The target is the beta subunit of a bacterial C-deglycosylation enzyme: MFDKMMLCDEGFENIVENGETIGFALLARLPYYRGLGLSMIEDIGLTVDGVPVARGDVRFSVRGRSWTLDEMETEYGDRWNFGEKAKVTVLRPGGLTPGAHKVEIAVRMRVSYLPFVPTTKTGRELQLAA

The starting nanobody is: EVQLVESGGGVVQPGGSLRLSCAASGFTISDYIMYWYRQAAGIERELIASITPSGSIYYVDSVKGRFTISRDNSENTMYLQMNSLRAEDTGLYYCARARLYLEDGLYVIRLDEFYWGQGTLVTVSS

Structure prediction before any mutation:
Amino acid sequence: MFDKMMLCDEGFENIVENGETIGFALLARLPYYRGLGLSMIEDIGLTVDGVPVARGDVRFSVRGRSWTLDEMETEYGDRWNFGEKAKVTVLRPGGLTPGAHKVEIAVRMRVSYLPFVPTTKTGRELQLAA
Amino acid sequence: EVQLVESGGGVVQPGGSLRLSCAASGFTISDYIMYWYRQAAGIERELIASITPSGSIYYVDSVKGRFTISRDNSENTMYLQMNSLRAEDTGLYYCARARLYLEDGLYVIRLDEFYWGQGTLVTVSS
Repeated sequence: MFDKMMLCDEGFENIVENGETIGFALLARLPYYRGLGLSMIEDIGLTVDGVPVARGDVRFSVRGRSWTLDEMETEYGDRWNFGEKAKVTVLRPGGLTPGAHKVEIAVRMRVSYLPFVPTTKTGRELQLAA
Repeated sequence: EVQLVESGGGVVQPGGSLRLSCAASGFTISDYIMYWYRQAAGIERELIASITPSGSIYYVDSVKGRFTISRDNSENTMYLQMNSLRAEDTGLYYCARARLYLEDGLYVIRLDEFYWGQGTLVTVSS
């Protein structure tokens, strides 16, 4: 549903691989009243502290599988389930500094109940642990 | 102050009719996307109908042909006429609103400006 919890309090963290911070991740819920096929997600836009994230740097993960946004557009066999927390990873060398960050997320998705493709947006402050 | 107050719920037999009202204050309903949702016990809210500022109307398949959304701008009130009611229509019915923005060529809905009413109970039982 249009839940105020689209951006989750938990899961906002830097991602470290082989001793190197390669980016950061957050958890998001689908802003829809039911689950949706991944091919119906046209974009997941992120802005962190007023700086937009490039589309090519975004990765989407559910249930142990991951996609680029371009890969999602042709993923007909999997879904973002209602209430499911997806991991949205941003490739960004060095990640984010610990502390508060203003995060805005904008999900563009094909919905049946409007005559256009809406972008559903919310923003909040998230805490990144040291 | 924005308020949405639903009314018109009650107990009816299968095949019966009810008309729900959503009285709005603090905003003009014709400037907003207006919605009806319902929630049966133990499940999530389900979108059932919407009307846009331009008058485009949507119904979910399970109510299409039986339910009619409308609005009376002079009363600042939206309605849901529910005919041929079934047991599965039982639930708490909410109205809601969202403002539509045009930002950088995109149609945008901001979740922090989404408002719900308190709901009105509809019970369909024999």

The target site comprises a loop (Ser112 to Pro118), the following strand (Thr119 to Thr122), the N-terminal Met1, Phe2 and Met6, and Tyr33 and Phe82. Numbering is sequential along each chain; replaced residues are the nanobody's, and those they touch are the target's. All structures and outcomes here come from computation, not measurement. Each variant is compared with its parent, the best design so far.

Tyr107 packs against Phe116 and forms a backbone hydrogen bond with Thr119, while Asp104 has no steady contact. What follows from threonine in place of Tyr107 and glycine in place of Asp104?

Prediction: The modelled interface deteriorates sharply, and no reliable pose emerges. Losing the ring or loosening CDR3 could be responsible.

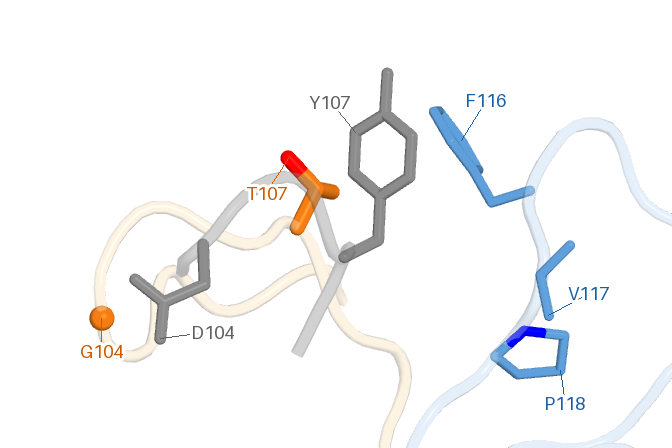
Replacements Thr107 and Gly104 near target Phe116, with old side chains gray, new ones orange and target residues blue. Dashes in these pictures mark polar contacts in a single prediction; the text goes by what most predictions agree on, which may be fewer bonds.

What about histidine in place of that same Tyr107, with glutamate in place of Asp112, which lacks a steady partner?

Prediction: Predicted affinity is higher, and this becomes the parent. His107 keeps tyrosine's contacts, while Glu112 hydrogen-bonds to Thr122 and the Gly123 backbone, suggesting that its extra reach helps.

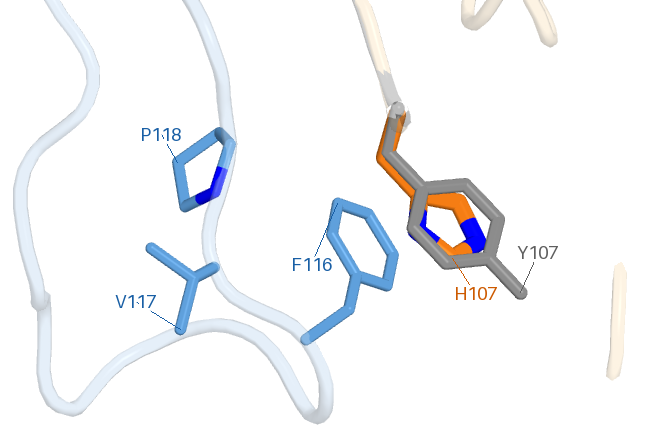
His107 replacing tyrosine beside target Phe116.

Tyr58 touches Ser112 and Tyr113. Ile109 pairs backbones with Thr119 and Lys121; Leu111 pairs with Lys121 and touches Phe2, Met6, Thr120 and Thr122. How do tryptophan, leucine and proline fare in their respective places?

Prediction: A weaker binder is expected. Leu109 adds packing, but Trp58 misses Ser112, and Pro111, lacking an amide hydrogen, loses the Lys121 bond as well as Phe2. The losses may outweigh the gain.

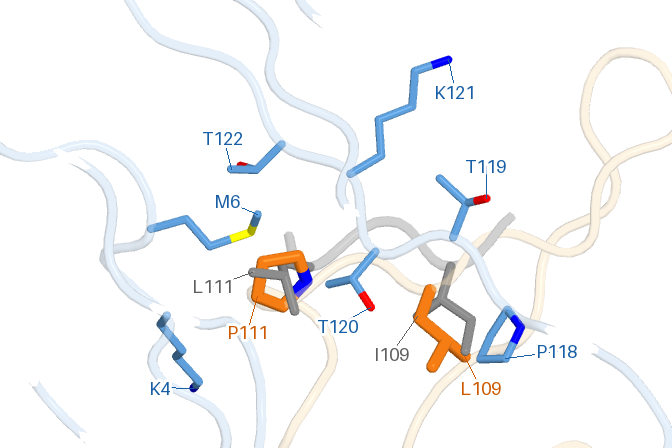
Replacements Pro111 and Leu109 along target Pro118 to Thr122.

Suppose tryptophan in place of Tyr58 comes instead with glutamate in place of Phe114, which rests against Phe2?

Prediction: Predicted affinity is much lower, with no dependable pose. A charge probably suits the nonpolar Phe2 poorly.

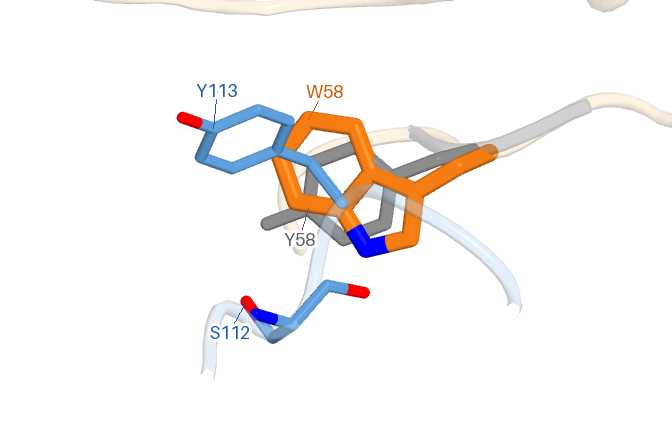
Replacement Trp58 near target Ser112 and Tyr113, overlaid on the parent's pose.

What happens with leucine in place of His107, against Phe116, and tyrosine in place of Leu111, against Phe2 and Met6?

Prediction: The modelled interface deteriorates. Leu107 keeps its contacts and Tyr111 additionally reaches Lys4, Met5 and Pro31, but CDR2 releases Pro115. The larger ring may shift the whole nanobody.

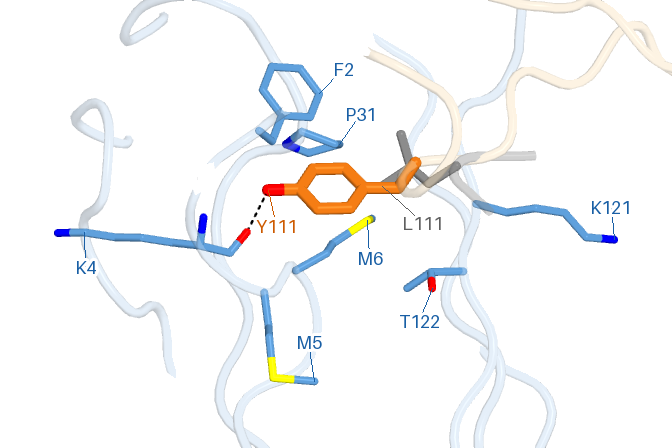
Tyr111 replacing leucine among target Phe2, Met5, Met6 and Pro31.

Ser56 touches Pro115, Leu106 grazes Arg108 and Thr119, and Ile109 pairs with the strand. What if they become threonine, histidine and glutamine, respectively?

Prediction: This is expected to be a far weaker binder. Without a trustworthy pose, contacts cannot explain why.

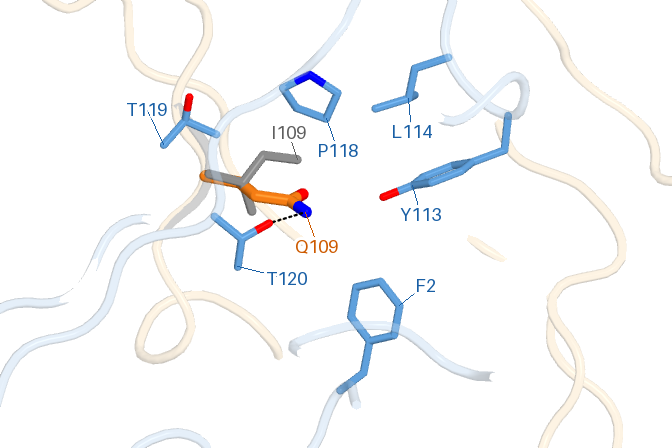
Gln109 replacing isoleucine near target Pro118 and Thr120.

How does tryptophan in place of Tyr58, on the target loop, combine with proline in place of Leu111, on the strand, when Ile109 stays?

Prediction: The modelled interface improves, and both replacements carry forward. Trp58 packs against Ser112 and Tyr113 and hydrogen-bonds to the Ser112 backbone, perhaps offsetting proline's lost Lys121 bond. The same pair lost alongside Leu109, so context matters.

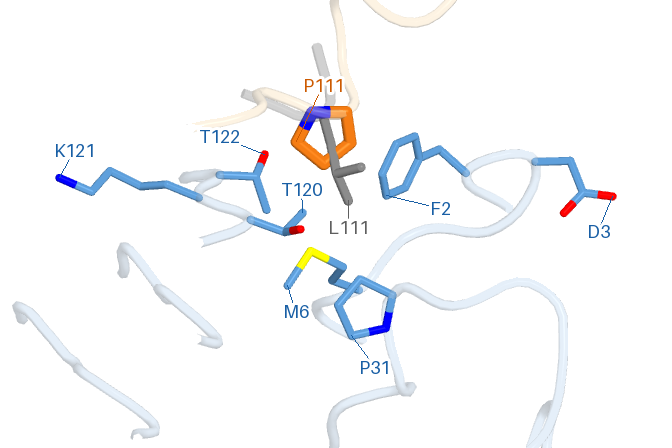
Pro111 replacing leucine near target Phe2, Thr120 and Thr122.

What if Trp58 and Pro111 revert to tyrosine and leucine, with isoleucine in place of Phe114, which now touches Met1 and Phe2?

Prediction: Predicted affinity is far lower, and the pose is uncertain. Only Ile114 separates this variant from the previous parent, suggesting that the target's N-terminus needs the flat phenyl ring.

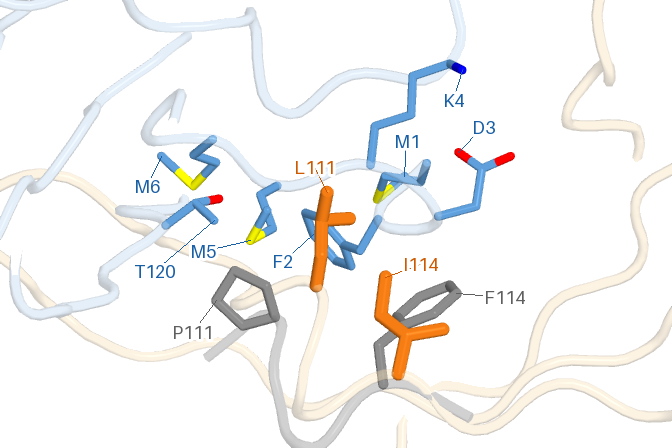
Replacements Leu111 and Ile114 near target Met1, Phe2 and Met6, overlaid on the parent's pose.

Val108 touches Lys121, and Arg110 puts a like charge near it. What results from tyrosine and glutamine in their respective places, plus methionine in place of Trp58, the partner of Ser112?

Prediction: The modelled interface deteriorates greatly. Tyr108 adds Thr119 and the like charge disappears, but Met58 loses Ser112, and the nanobody's Tyr35 leaves Tyr113. A looser hold on the loop may dominate.

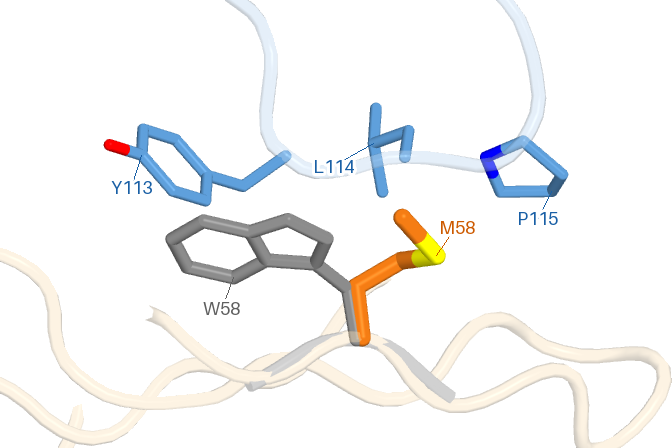
Met58 replacing tryptophan near target Tyr113 and Leu114, with the parent overlaid on the new pose.

Neither Ala98 nor Arg99 has a steady contact. How do glutamine and lysine fare there, respectively, with leucine in place of the strand-pairing Ile109?

Prediction: A stronger binder is expected, and it becomes the parent. Leu109 keeps the backbone bonds and adds Pro118. Since that leucine hurt earlier, Gln98 and Lys99 may help indirectly, though neither gains a partner.

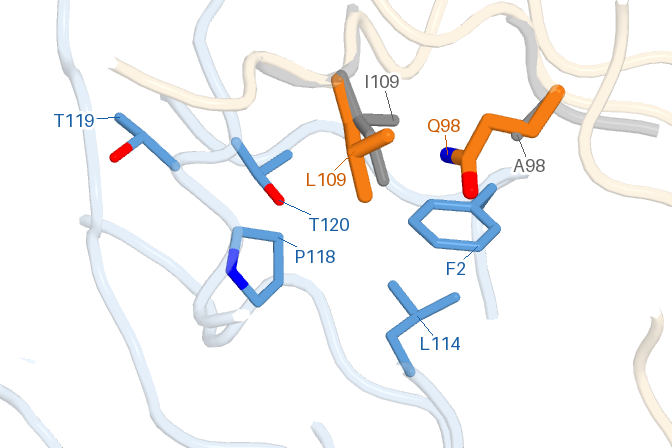
Replacements Leu109 and Gln98, with target Pro118 and Thr120.

Trp58 bonds to Ser112, Pro111 touches Met6 and the strand, and Glu112 bonds to Thr122. What does restoring tyrosine, leucine and aspartate do?

Prediction: Predicted affinity is lower. Leu111 regains the Lys121 bond, which apparently cannot repay the hydrogen bonds lost at 58 and 112.

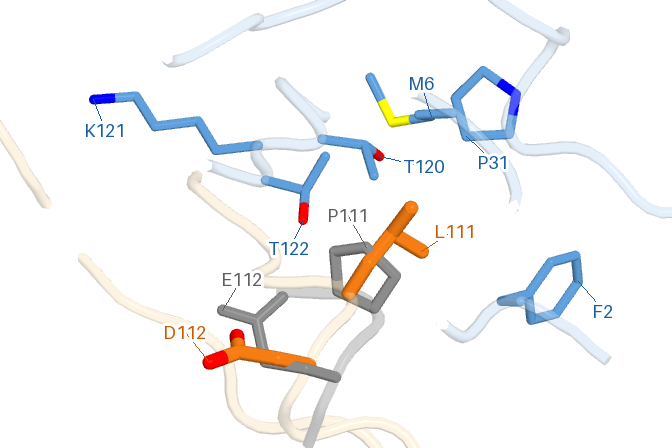
Replacements Leu111 and Asp112 near target Lys121 and Thr122.

Ile33 lies against Leu114, and Ser56 against Pro115. What is the effect of glutamate in place of each?

Prediction: The modelled interface deteriorates severely. Neither glutamate finds a steady partner, and the nanobody's Ser50 and Thr52 lose their loop contacts. This nonpolar stretch probably cannot compensate for stripping water from charges.

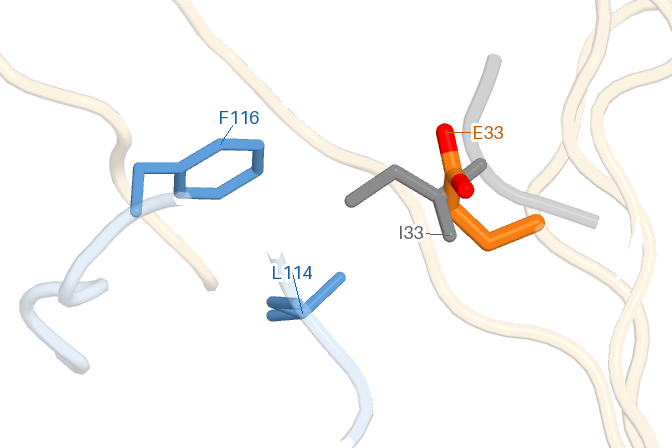
Glu33 replacing isoleucine near target Leu114 and Phe116.

Ser50 hydrogen-bonds to the Tyr113 backbone, and Thr52 touches Pro115. What about isoleucine in place of Ser50 and valine in place of Thr52?

Prediction: The variant is expected to bind more weakly. Both pack against the same partners, but Ile50 cannot make the hydrogen bond, a plausible cost, and the nanobody's Tyr35 loses Tyr113.

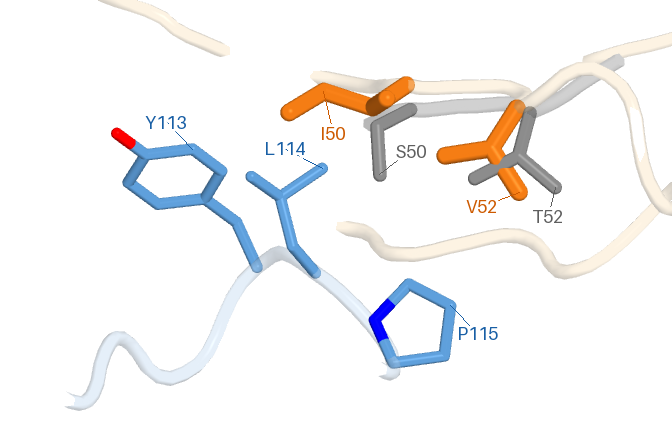
Replacements Val52 and Ile50 beside target Tyr113 to Pro115.

And aspartate in place of Ser50, with leucine in place of Val108, which now only brushes Thr119 and Lys121?

Prediction: Predicted affinity is much lower, with no convincing pose. Aspartate may fail because it trades a hydroxyl donor for a charge, though Leu108 could contribute.

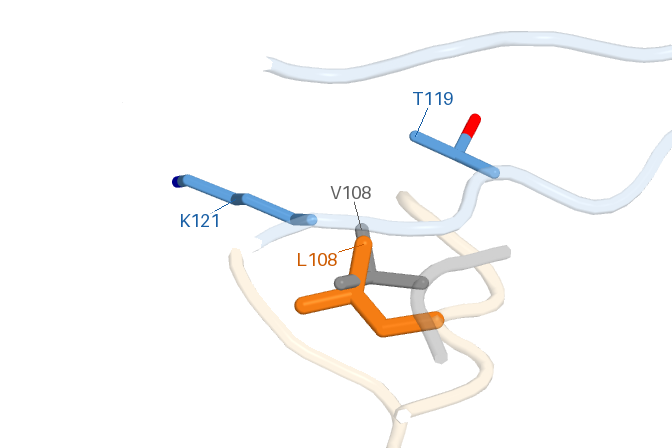
Leu108 replacing valine near target Thr119 and Lys121.

What comes of threonine in place of Trp58, against Ser112 and Tyr113, and tyrosine in place of His107, against Phe116?

Prediction: A much weaker binder is expected. Tyr107 matches histidine's contacts, so suspicion falls on the small Thr58, which no longer reaches Ser112.

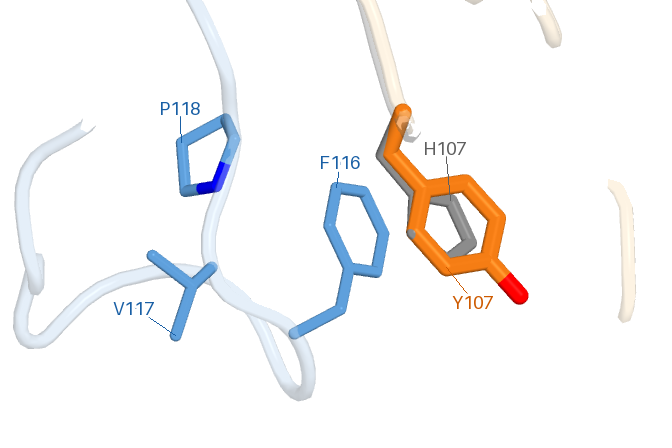
Tyr107 replacing histidine beside target Phe116.

Pro111 touches Met6, Thr120 and Thr122, and Phe114 touches Phe2. How do asparagine and tryptophan fare in their respective places?

Prediction: The modelled interface deteriorates markedly. Asn111 restores the Lys121 backbone bond but leaves both threonines, while Trp114 retains Phe2. Polarity at 111 or bulk at 114 could be the cause.

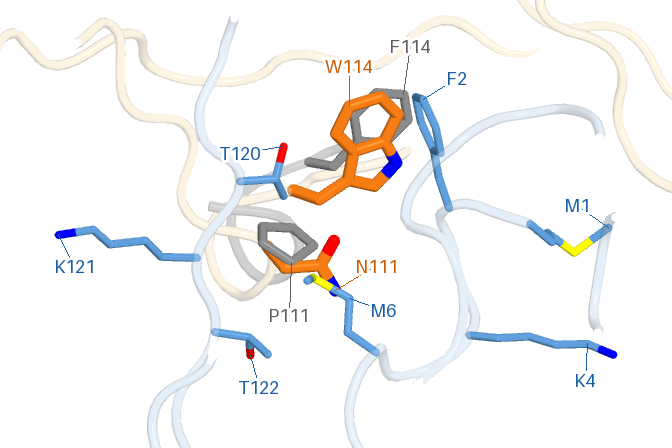
Replacements Asn111 and Trp114 near target Phe2, Met6 and Lys121.

What happens with phenylalanine in place of Trp58, bonded to Ser112, and glutamine in place of Leu109, against Pro118?

Prediction: Predicted affinity is far lower. Gln109 gains hydrogen bonds to Tyr113 and Thr120 but leaves Pro118, and Phe58 packs without bonding to Ser112. The new polar contacts seem insufficient compensation.

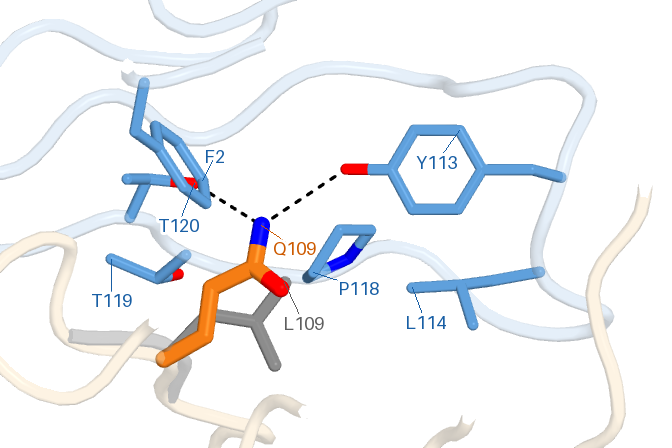
Gln109 replacing leucine among target Tyr113, Pro118 and Thr120.

The best design carries Trp58, Gln98, Lys99, His107, Leu109, Pro111 and Glu112. Its interface is confidently modelled, and its predicted affinity is far higher than the starting nanobody's: EVQLVESGGGVVQPGGSLRLSCAASGFTISDYIMYWYRQAAGIERELIASITPSGSIWYVDSVKGRFTISRDNSENTMYLQMNSLRAEDTGLYYCARQKLYLEDGLHVLRPEEFYWGQGTLVTVSS

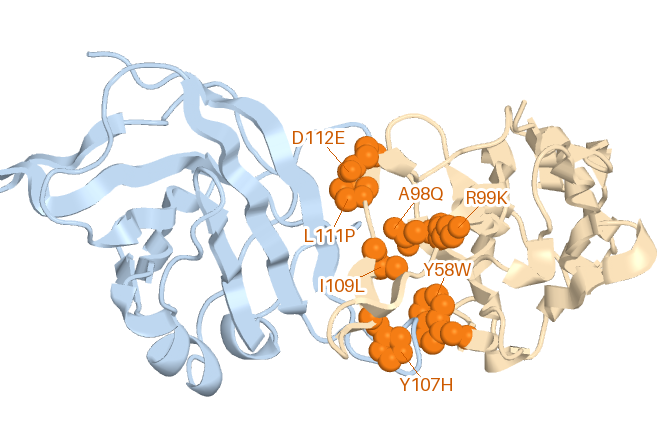
The final complex, with the target pale blue, the nanobody pale orange and changed side chains as orange spheres.

The predictions favor a binder that holds the target's loop, strand and N-terminus together. At the loop, they favor tryptophan at 58 for both packing and hydrogen bonding, a small hydroxyl at 50, and uncharged residues at 33, 52 and 56 against Leu114 and Pro115. Along the strand, they favor backbone pairing through 107 and 109, a ring at 107 against Phe116, nonpolar side chains at 109 and 111, and glutamate at 112 reaching Thr122. At the N-terminus, they favor phenylalanine at 114 against Phe2.

They disfavor charges facing nonpolar patches, smaller residues at 58, and polar amides at 109 or 111. Most replacements come in groups, so these preferences are best read as applying to combinations.